# Substitutions in a minibinder against a Rieske domain protein

The target is a Rieske domain-containing protein from Alphaproteobacteria: MMRHTVCQVNDVLAGGLLYKTAGRTNIILLRLPSGEIKAIASRCPHHGANLAHGCITGYAAGTGPHDVHLERQGEILRCPWHGFEFDIVTRRAVVESSALSLREFKVVIEGDDVVVEA

The starting minibinder has 82 residues: RLGVVEERFGDFVITMYAALNSPNVAVVDVRRNGLLLLRTRQEFTSPVLSASARRLPSPDRDVFRIELTSESGEVKAFDYVD

This is the structural model for those sequences.
Amino acid sequence: MMRHTVCQVNDVLAGGLLYKTAGRTNIILLRLPSGEIKAIASRCPHHGANLAHGCITGYAAGTGPHDVHLERQGEILRCPWHGFEFDIVTRRAVVESSALSLREFKVVIEGDDVVVEA
Amino acid sequence: RLGVVEERFGDFVITMYAALNSPNVAVVDVRRNGLLLLRTRQEFTSPVLSASARRLPSPDRDVFRIELTSESGEVKAFDYVD
Repeated sequence: MMRHTVCQVNDVLAGGLLYKTAGRTNIILLRLPSGEIKAIASRCPHHGANLAHGCITGYAAGTGPHDVHLERQGEILRCPWHGFEFDIVTRRAVVESSALSLREFKVVIEGDDVVVEA
Repeated sequence: RLGVVEERFGDFVITMYAALNSPNVAVVDVRRNGLLLLRTRQEFTSPVLSASARRLPSPDRDVFRIELTSESGEVKAFDYVD
């Protein structure tokens, strides 16, 4: 693993997706609800869409039309192609029928610099 | 205002509805034989007005096009591909 300074801390906006390259690896930087910066691979494991074009949203909790409500705003990443959703805290697909997960990279904050090990 | 739109295609059931307390958010559930394969959403700036799903021709996959509209005239569409 090599260390790459990819951006500044304030470049990573809450609710946003920041596309960067760490060496030869295309990554996305995002903020967890805690404010922590996370780095993930940019390619959706579902069909390879660029997740940088997706969005950060909330969780649709409930069983169906009579009880589904939105919660956990800022915790779900939705893929731009087919709408497949991932929990950005656990990295797992939201639907339990899928074993797909997001690939994460280690992030180190050094002063104002965001450093990714990839 | 969108109620509940449910469309069946063989073993698949696609259910489209507005989230409770969030009329601007359309939720789309795709189930096959009762198993939830996808729950996704499209967000609008006005209440969701209509939803439809149709099966697209595909030789080797199940493909459905979902189209959603809002009261202000926004249109959003995506495809489910298994």

The site includes target strand residues T57, A60, L70, R78 and G83 to E85, the G62 to V68 loop, and loops carrying H46, H47, H82, V95 and S97. The binder lays its fourth strand, including L35 to E43, across this surface. All structures and binding outcomes here are computed, not measured. Each candidate is built from, and compared with, the best design so far, called the incumbent.

## 1. R39->A and R41->H

Binder R39 hydrogen-bonds to the target backbone at A60, G62 and T63. Binder R41 forms a salt bridge with target E85 but lies near the like-charged R78. Together, the substitutions lower predicted affinity.

A39 makes little contact, while H41 hydrogen-bonds to target T57 and E85. Losing R39's bonds is a plausible cause, though this pair cannot separate the two effects.

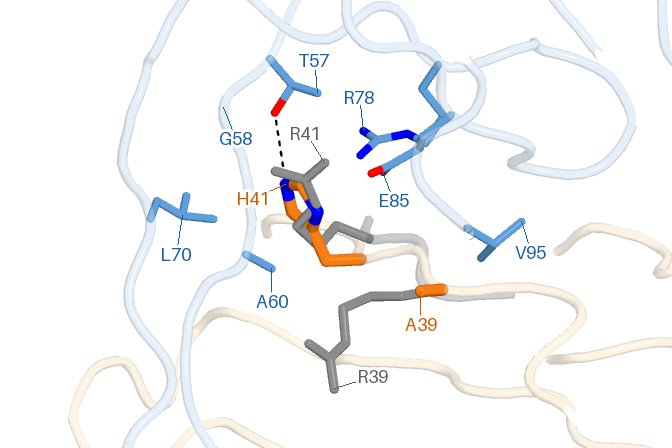
R39->A and R41->H near target A60, R78 and E85, with old side chains gray, new ones orange and target residues blue. Dashes in these pictures mark polar contacts in a single prediction; some don't hold up in repeat predictions, and the text doesn't count them.

## 2. T40->G

Binder T40 rests against target G83 and hydrogen-bonds to its backbone. Predicted affinity after T40->G is reduced.

Glycine only grazes G83, and binder R41 loses its backbone bond to target R78. A more flexible strand may hold its place less well.

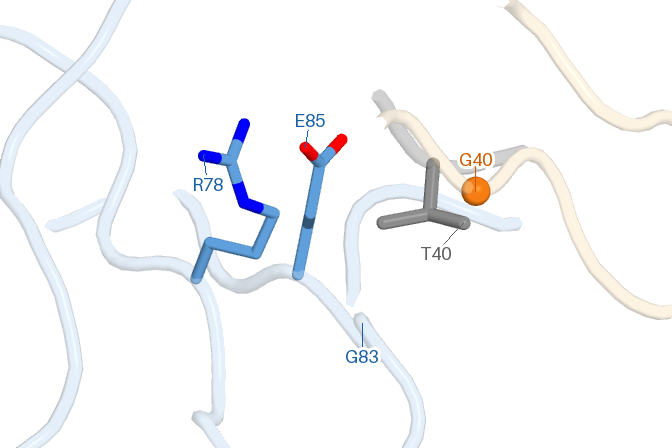
T40->G beside target R78, G83 and E85.

## 3. L36->F and D82->S

Binder L36 sits against target V95, with a backbone bond to S97, while the terminal D82 brushes target H47. Following these substitutions, the binder is expected to bind less tightly.

F36 keeps the backbone bond but loses the V95 packing, and S82 stays peripheral. The ring may fit less well than leucine, but neither change is tested alone.

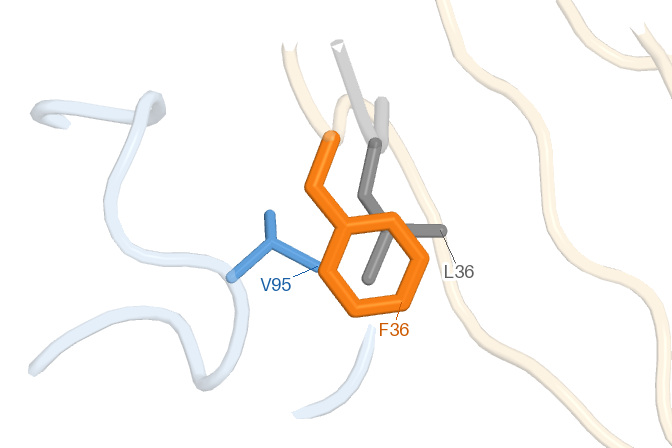
L36->F beside target V95.

## 4. L38->D

Binder L38, midway along strand 4, lies against target F84. Compared with the incumbent, this variant's modelled binding is far worse.

No reliable bound arrangement emerges. The likely problem is the cost of stripping water from a carboxylate to place it against an aromatic ring.

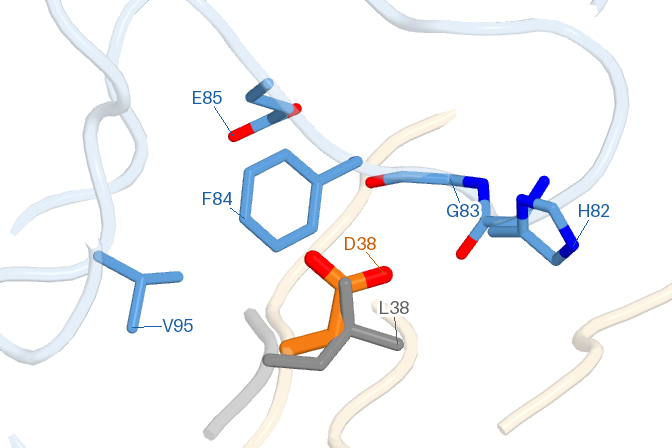
L38->D near target G83, F84 and V95.

## 5. R61->L

R61, in a binder loop, only skims target H47. The substitution leaves predicted affinity about unchanged.

Leucine finds no lasting partner, suggesting this position contributes little. It is not carried forward.

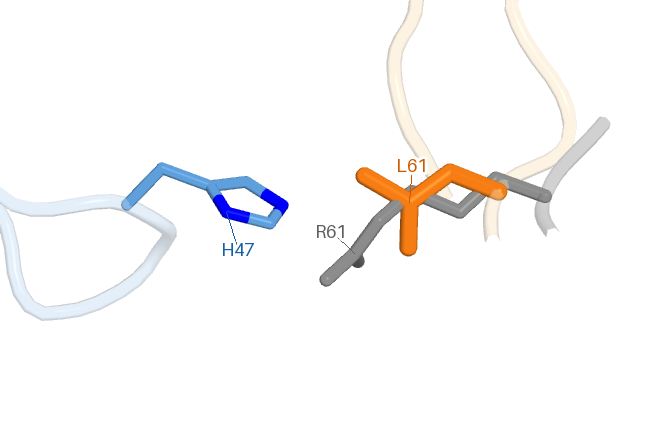
R61->L near target H47.

## 6. L36->F and L37->I

Binder L36 contacts target V95 and S97, while its neighbor L37 lightly touches those two and F84. Computed affinity after both substitutions is sharply reduced.

The new residues keep those contacts, so local packing does not explain the drop. Binder R31 and R39 both lose their bonds to target T63, which may reflect a shifted strand.

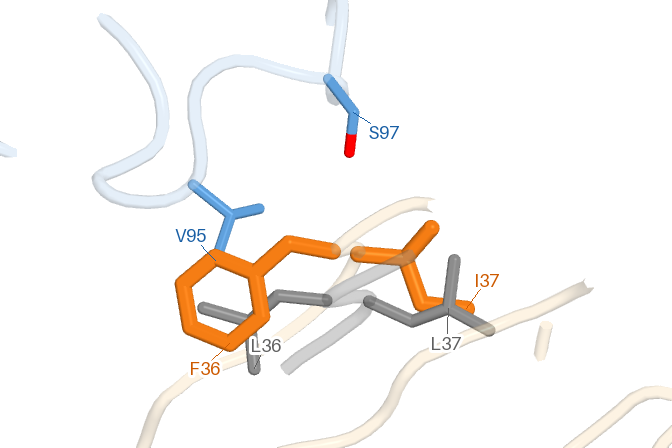
L36->F and L37->I near target V95 and S97.

## 7. T40->V

Binder T40 hydrogen-bonds to target G83, and valine replaces its hydroxyl with a methyl. Following T40->V, the binder is predicted to bind far less tightly.

Valine still meets G83, but the bond disappears, as do binder E43's links to target T57 and R78. Covering a polar backbone group without bonding to it may cost more than the gap glycine leaves.

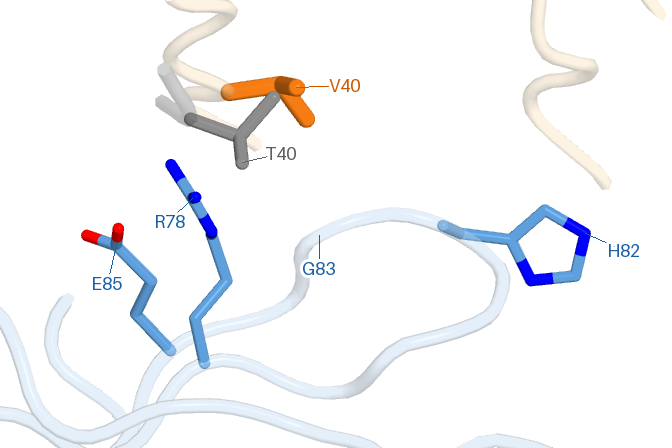
T40->V near target R78, G83 and E85.

## 8. R39->A

This candidate removes binder R39's bonds to target A60, G62 and T63 while retaining binder R41. Its computed binding is far worse than the incumbent's.

The binder cannot be placed with confidence, which suggests R39 is an anchor. Candidate 1 suffers less, so its H41 apparently cushions the loss.

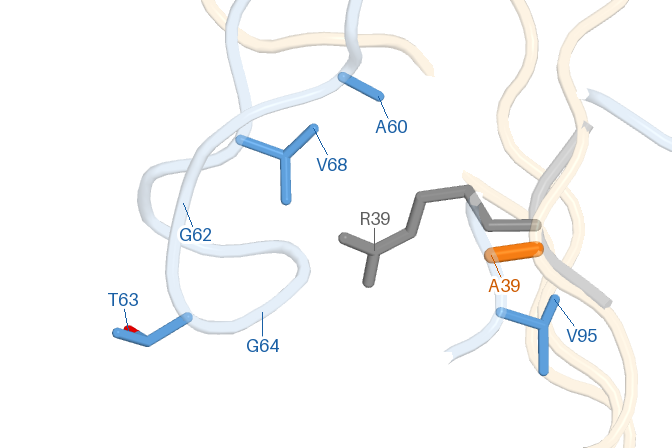
R39->A near target A60, G62 and T63.

## 9. E43->R

Binder E43 hydrogen-bonds to target T57 and forms a salt bridge with R78. Reversing its charge greatly lowers predicted affinity.

R43 loses both interactions and merely brushes target L70. Repulsion from target R78 probably adds to the cost.

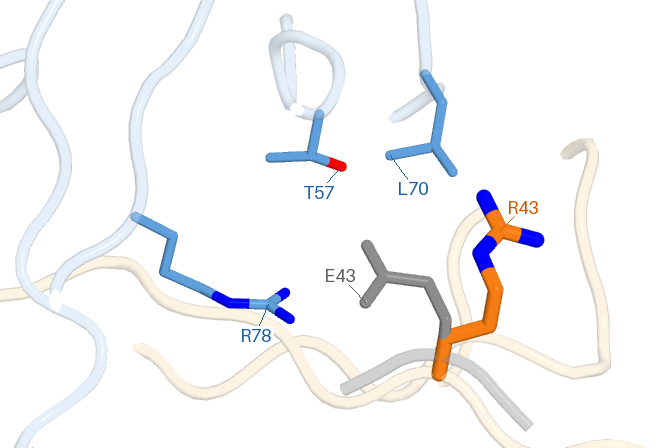
E43->R near target T57, L70 and R78.

## 10. S22->T

Binder loop residue S22 just reaches target L70. Modelled affinity after S22->T is essentially unchanged.

Threonine is equally marginal, and a new contact between binder L20 and target H69 brings no evident benefit. The starting design remains the incumbent.

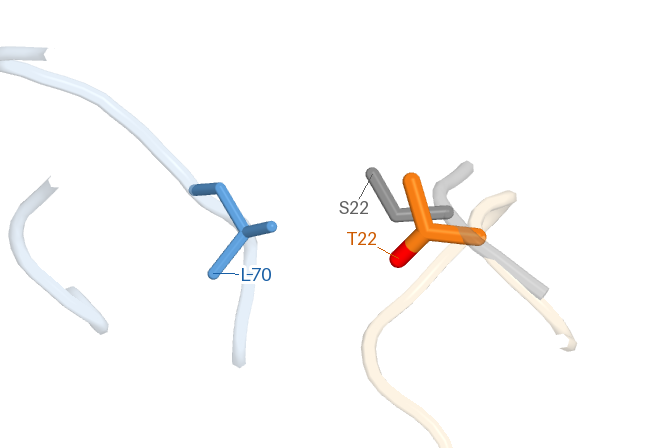
S22->T near target L70.

## 11. D79->K

D79, on binder strand 7, has only glancing contact with target W81 and H82. Following D79->K, the binder is expected to bind more tightly, and this becomes the incumbent.

Lysine touches those residues just as lightly. Elsewhere, binder R41 gains a bond to target T57, while binder R39 loses one to A60. The contacts do not clearly explain the gain, though longer-range electrostatics could contribute.

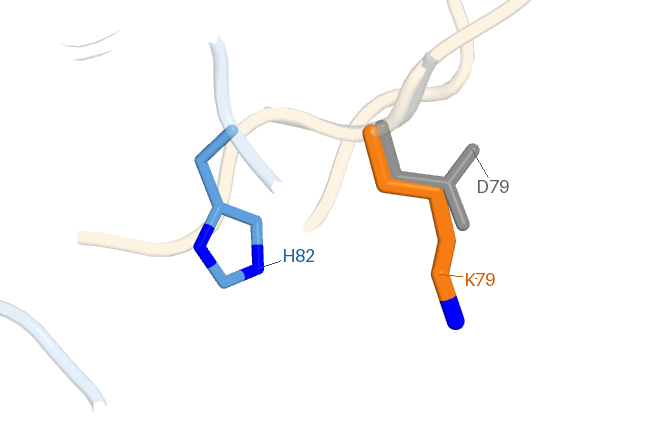
D79->K near target H82.

## 12. A19->Y

In a binder loop, A19 nestles against target L70. Against the new incumbent, the tyrosine variant's predicted binding is far worse.

There is no dependable model of the complex. A large ring probably cannot fit where a methyl sits.

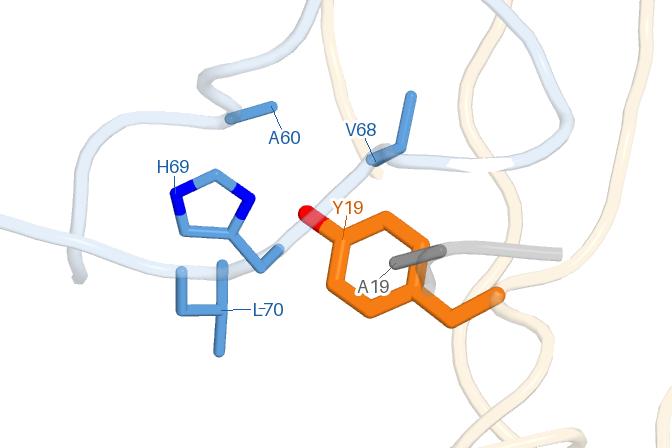
A19->Y near target V68, H69 and L70.

## 13. R41->S

Binder R41 touches target T57, G58 and A60 and pairs with E85, while sitting close to the positive R78. Serine raises predicted affinity and joins K79 in the incumbent.

S41 hydrogen-bonds to target R78 and E85 through both backbone and side chain, and binder T40 gains a bond to E85. Closer strand pairing and relief of charge repulsion likely outweigh the lost salt bridge.

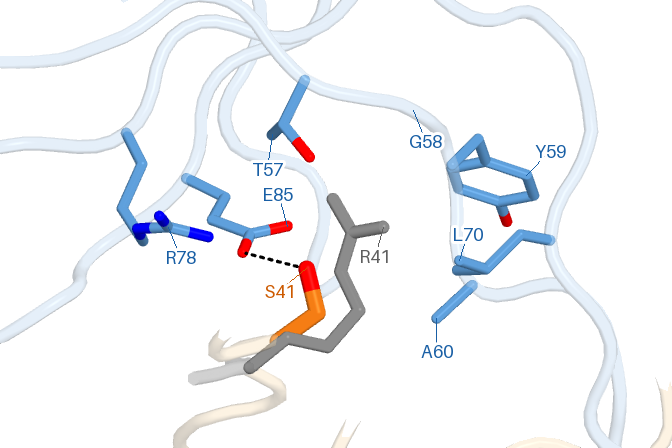
R41->S near target T57, R78 and E85.

## 14. T40->N and Y80->H

Binder T40 now bonds to target G83 and E85, while Y80 on binder strand 7 has no persistent partner. Predicted affinity after the pair is reduced.

N40 keeps the G83 bond but not the E85 bond, and H80 settles against target F84. Binder R39 also loses its bond to target T63. The missing bonds may outweigh the added packing.

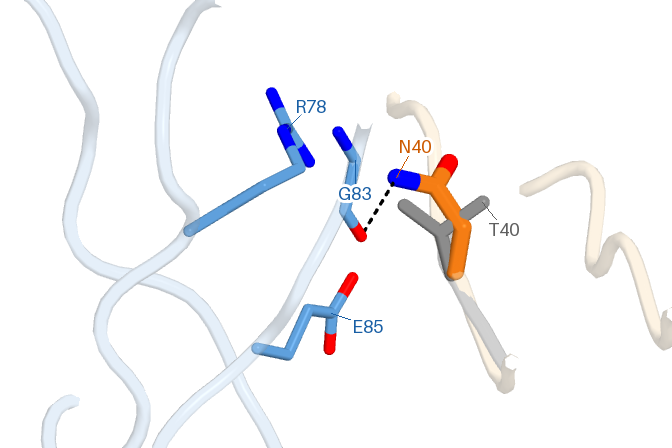
T40->N near target R78, G83 and E85.

## 15. Y80->H

Binder Y80, which has no stable hold on the target, now changes alone. This binder is expected to bind about as tightly as the incumbent, which stays.

Histidine makes no steady contact either. That points to N40, alone or in combination with H80, as the liability in candidate 14.

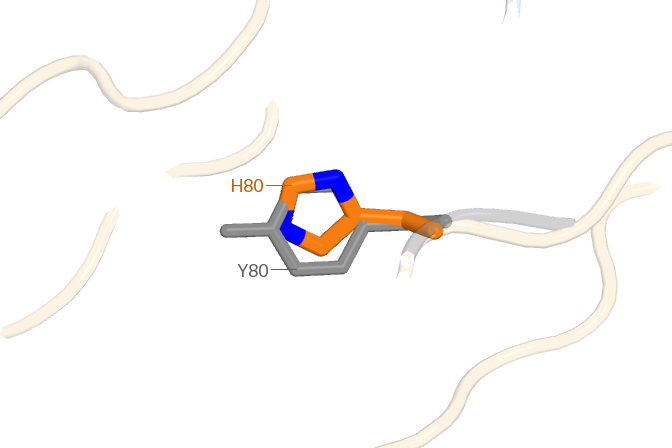
Y80->H, with no target residue close enough to draw.

## 16. L35->Y

Binder L35, early in strand 4, leans on target S97. The variant's computed binding is roughly equivalent to the incumbent's.

Tyrosine gives up that contact, suggesting it matters little. Leucine stays.

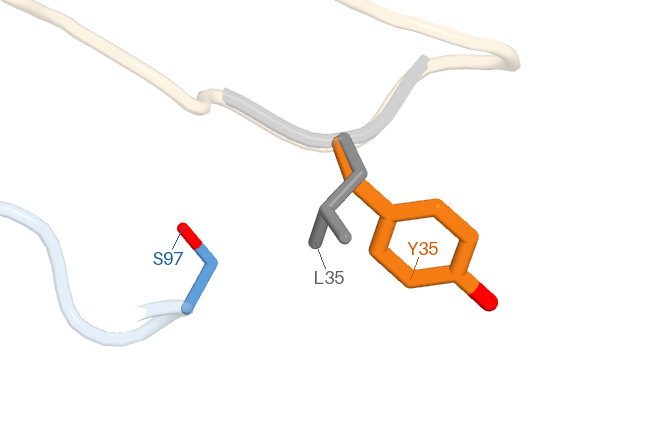
L35->Y near target S97.

## 17. R39->L

Binder R39 lies against target A60 and bonds to the backbone of the stretch from A60 to T63. Leucine greatly lowers predicted affinity.

L39 preserves the packing but none of the bonds, and binder R31 also lets go of target T63. Taken with the alanine result, this implies that arginine's hydrogen-bonding tip is what counts.

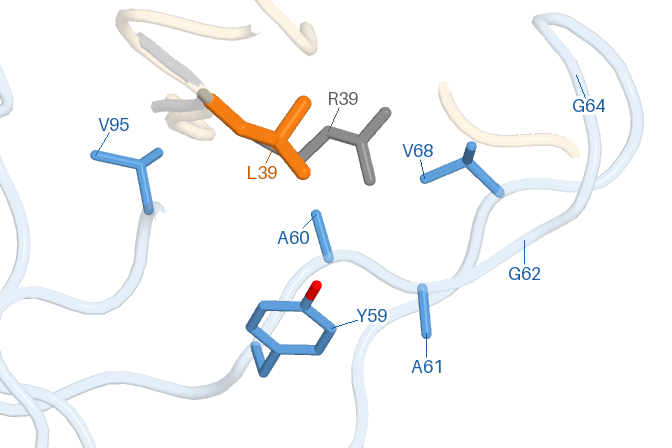
R39->L near target A60, G62 and V68.

## 18. T40->N and V81->L

Binder T40 bonds to target G83 and E85, and V81 in the binder's tail touches target H82. Predicted affinity after both substitutions is improved, so both enter the incumbent.

N40 again keeps only its G83 interactions. L81 lies against target H47 as well as H82 and makes a backbone bond to H46, while binder Q42 gains a bond to target R78. Given candidate 14, leucine's longer reach is the likelier benefit, but it is never tested alone.

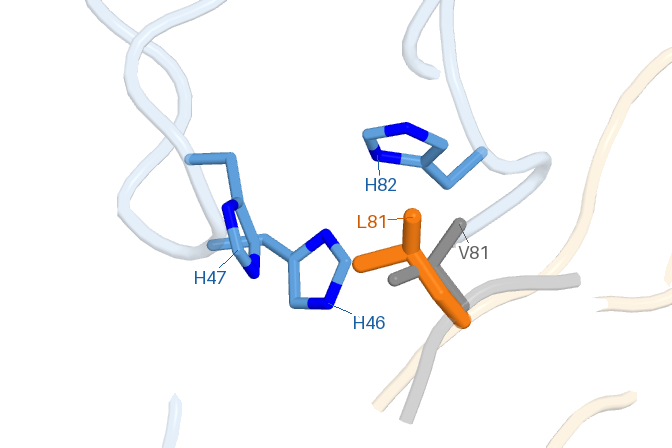
V81->L near target H46, H47 and H82.

## 19. A19->G

In this incumbent, binder A19 only grazes target V68, H69 and L70. Following A19->G, predicted binding is about as tight as before, and alanine stays.

The backbone bond from binder L20 moves from target V68 to P65. The loop seems able to rearrange around a smaller residue much more readily than around tyrosine.

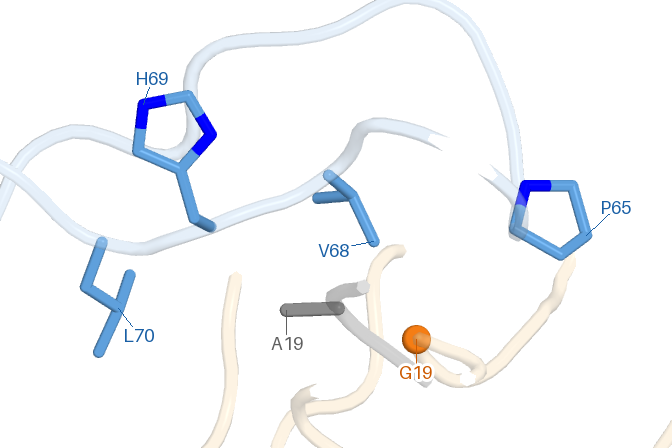
A19->G near target P65, V68 and L70.

## The final design

The best design is candidate 18, which carries T40->N, R41->S, D79->K and V81->L and is predicted to bind far better than the start.

Its sequence is: RLGVVEERFGDFVITMYAALNSPNVAVVDVRRNGLLLLRNSQEFTSPVLSASARRLPSPDRDVFRIELTSESGEVKAFKYLD

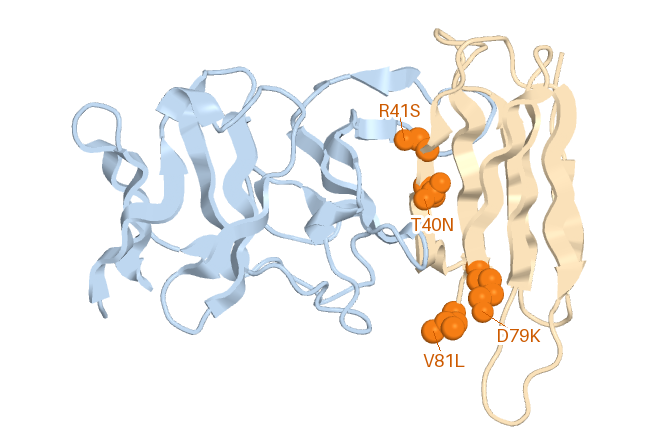
The final complex, with the target pale blue, the binder pale orange and side chains that differ from the start as orange spheres.

## What this target wants

The predictions favor an interface built on binder strand 4. They want a hydrophobic residue at 38 against target F84, arginine at 39 to bond with the backbone around target A60 and G62, and a small polar residue at 41 beside target R78 and E85. Binder position 40 does best with a hydrogen bond to target G83. Threonine supplies it, as does asparagine, although asparagine appears in an improved design only alongside L81.

Beyond that strand, the predictions favor lysine over aspartate at binder position 79 and, at least with N40, leucine at 81 against target H47 and H82. Binder position 19 should stay small, while 22, 35, 61 and 80 tolerate the single substitutions tried.

The models disfavor aspartate at binder position 38, alanine or leucine at 39, glycine or valine at 40, a bulky ring at 19, and arginine at 41 or 43 near target R78. Phenylalanine at binder position 36 is also suspect, though that evidence comes only from paired substitutions.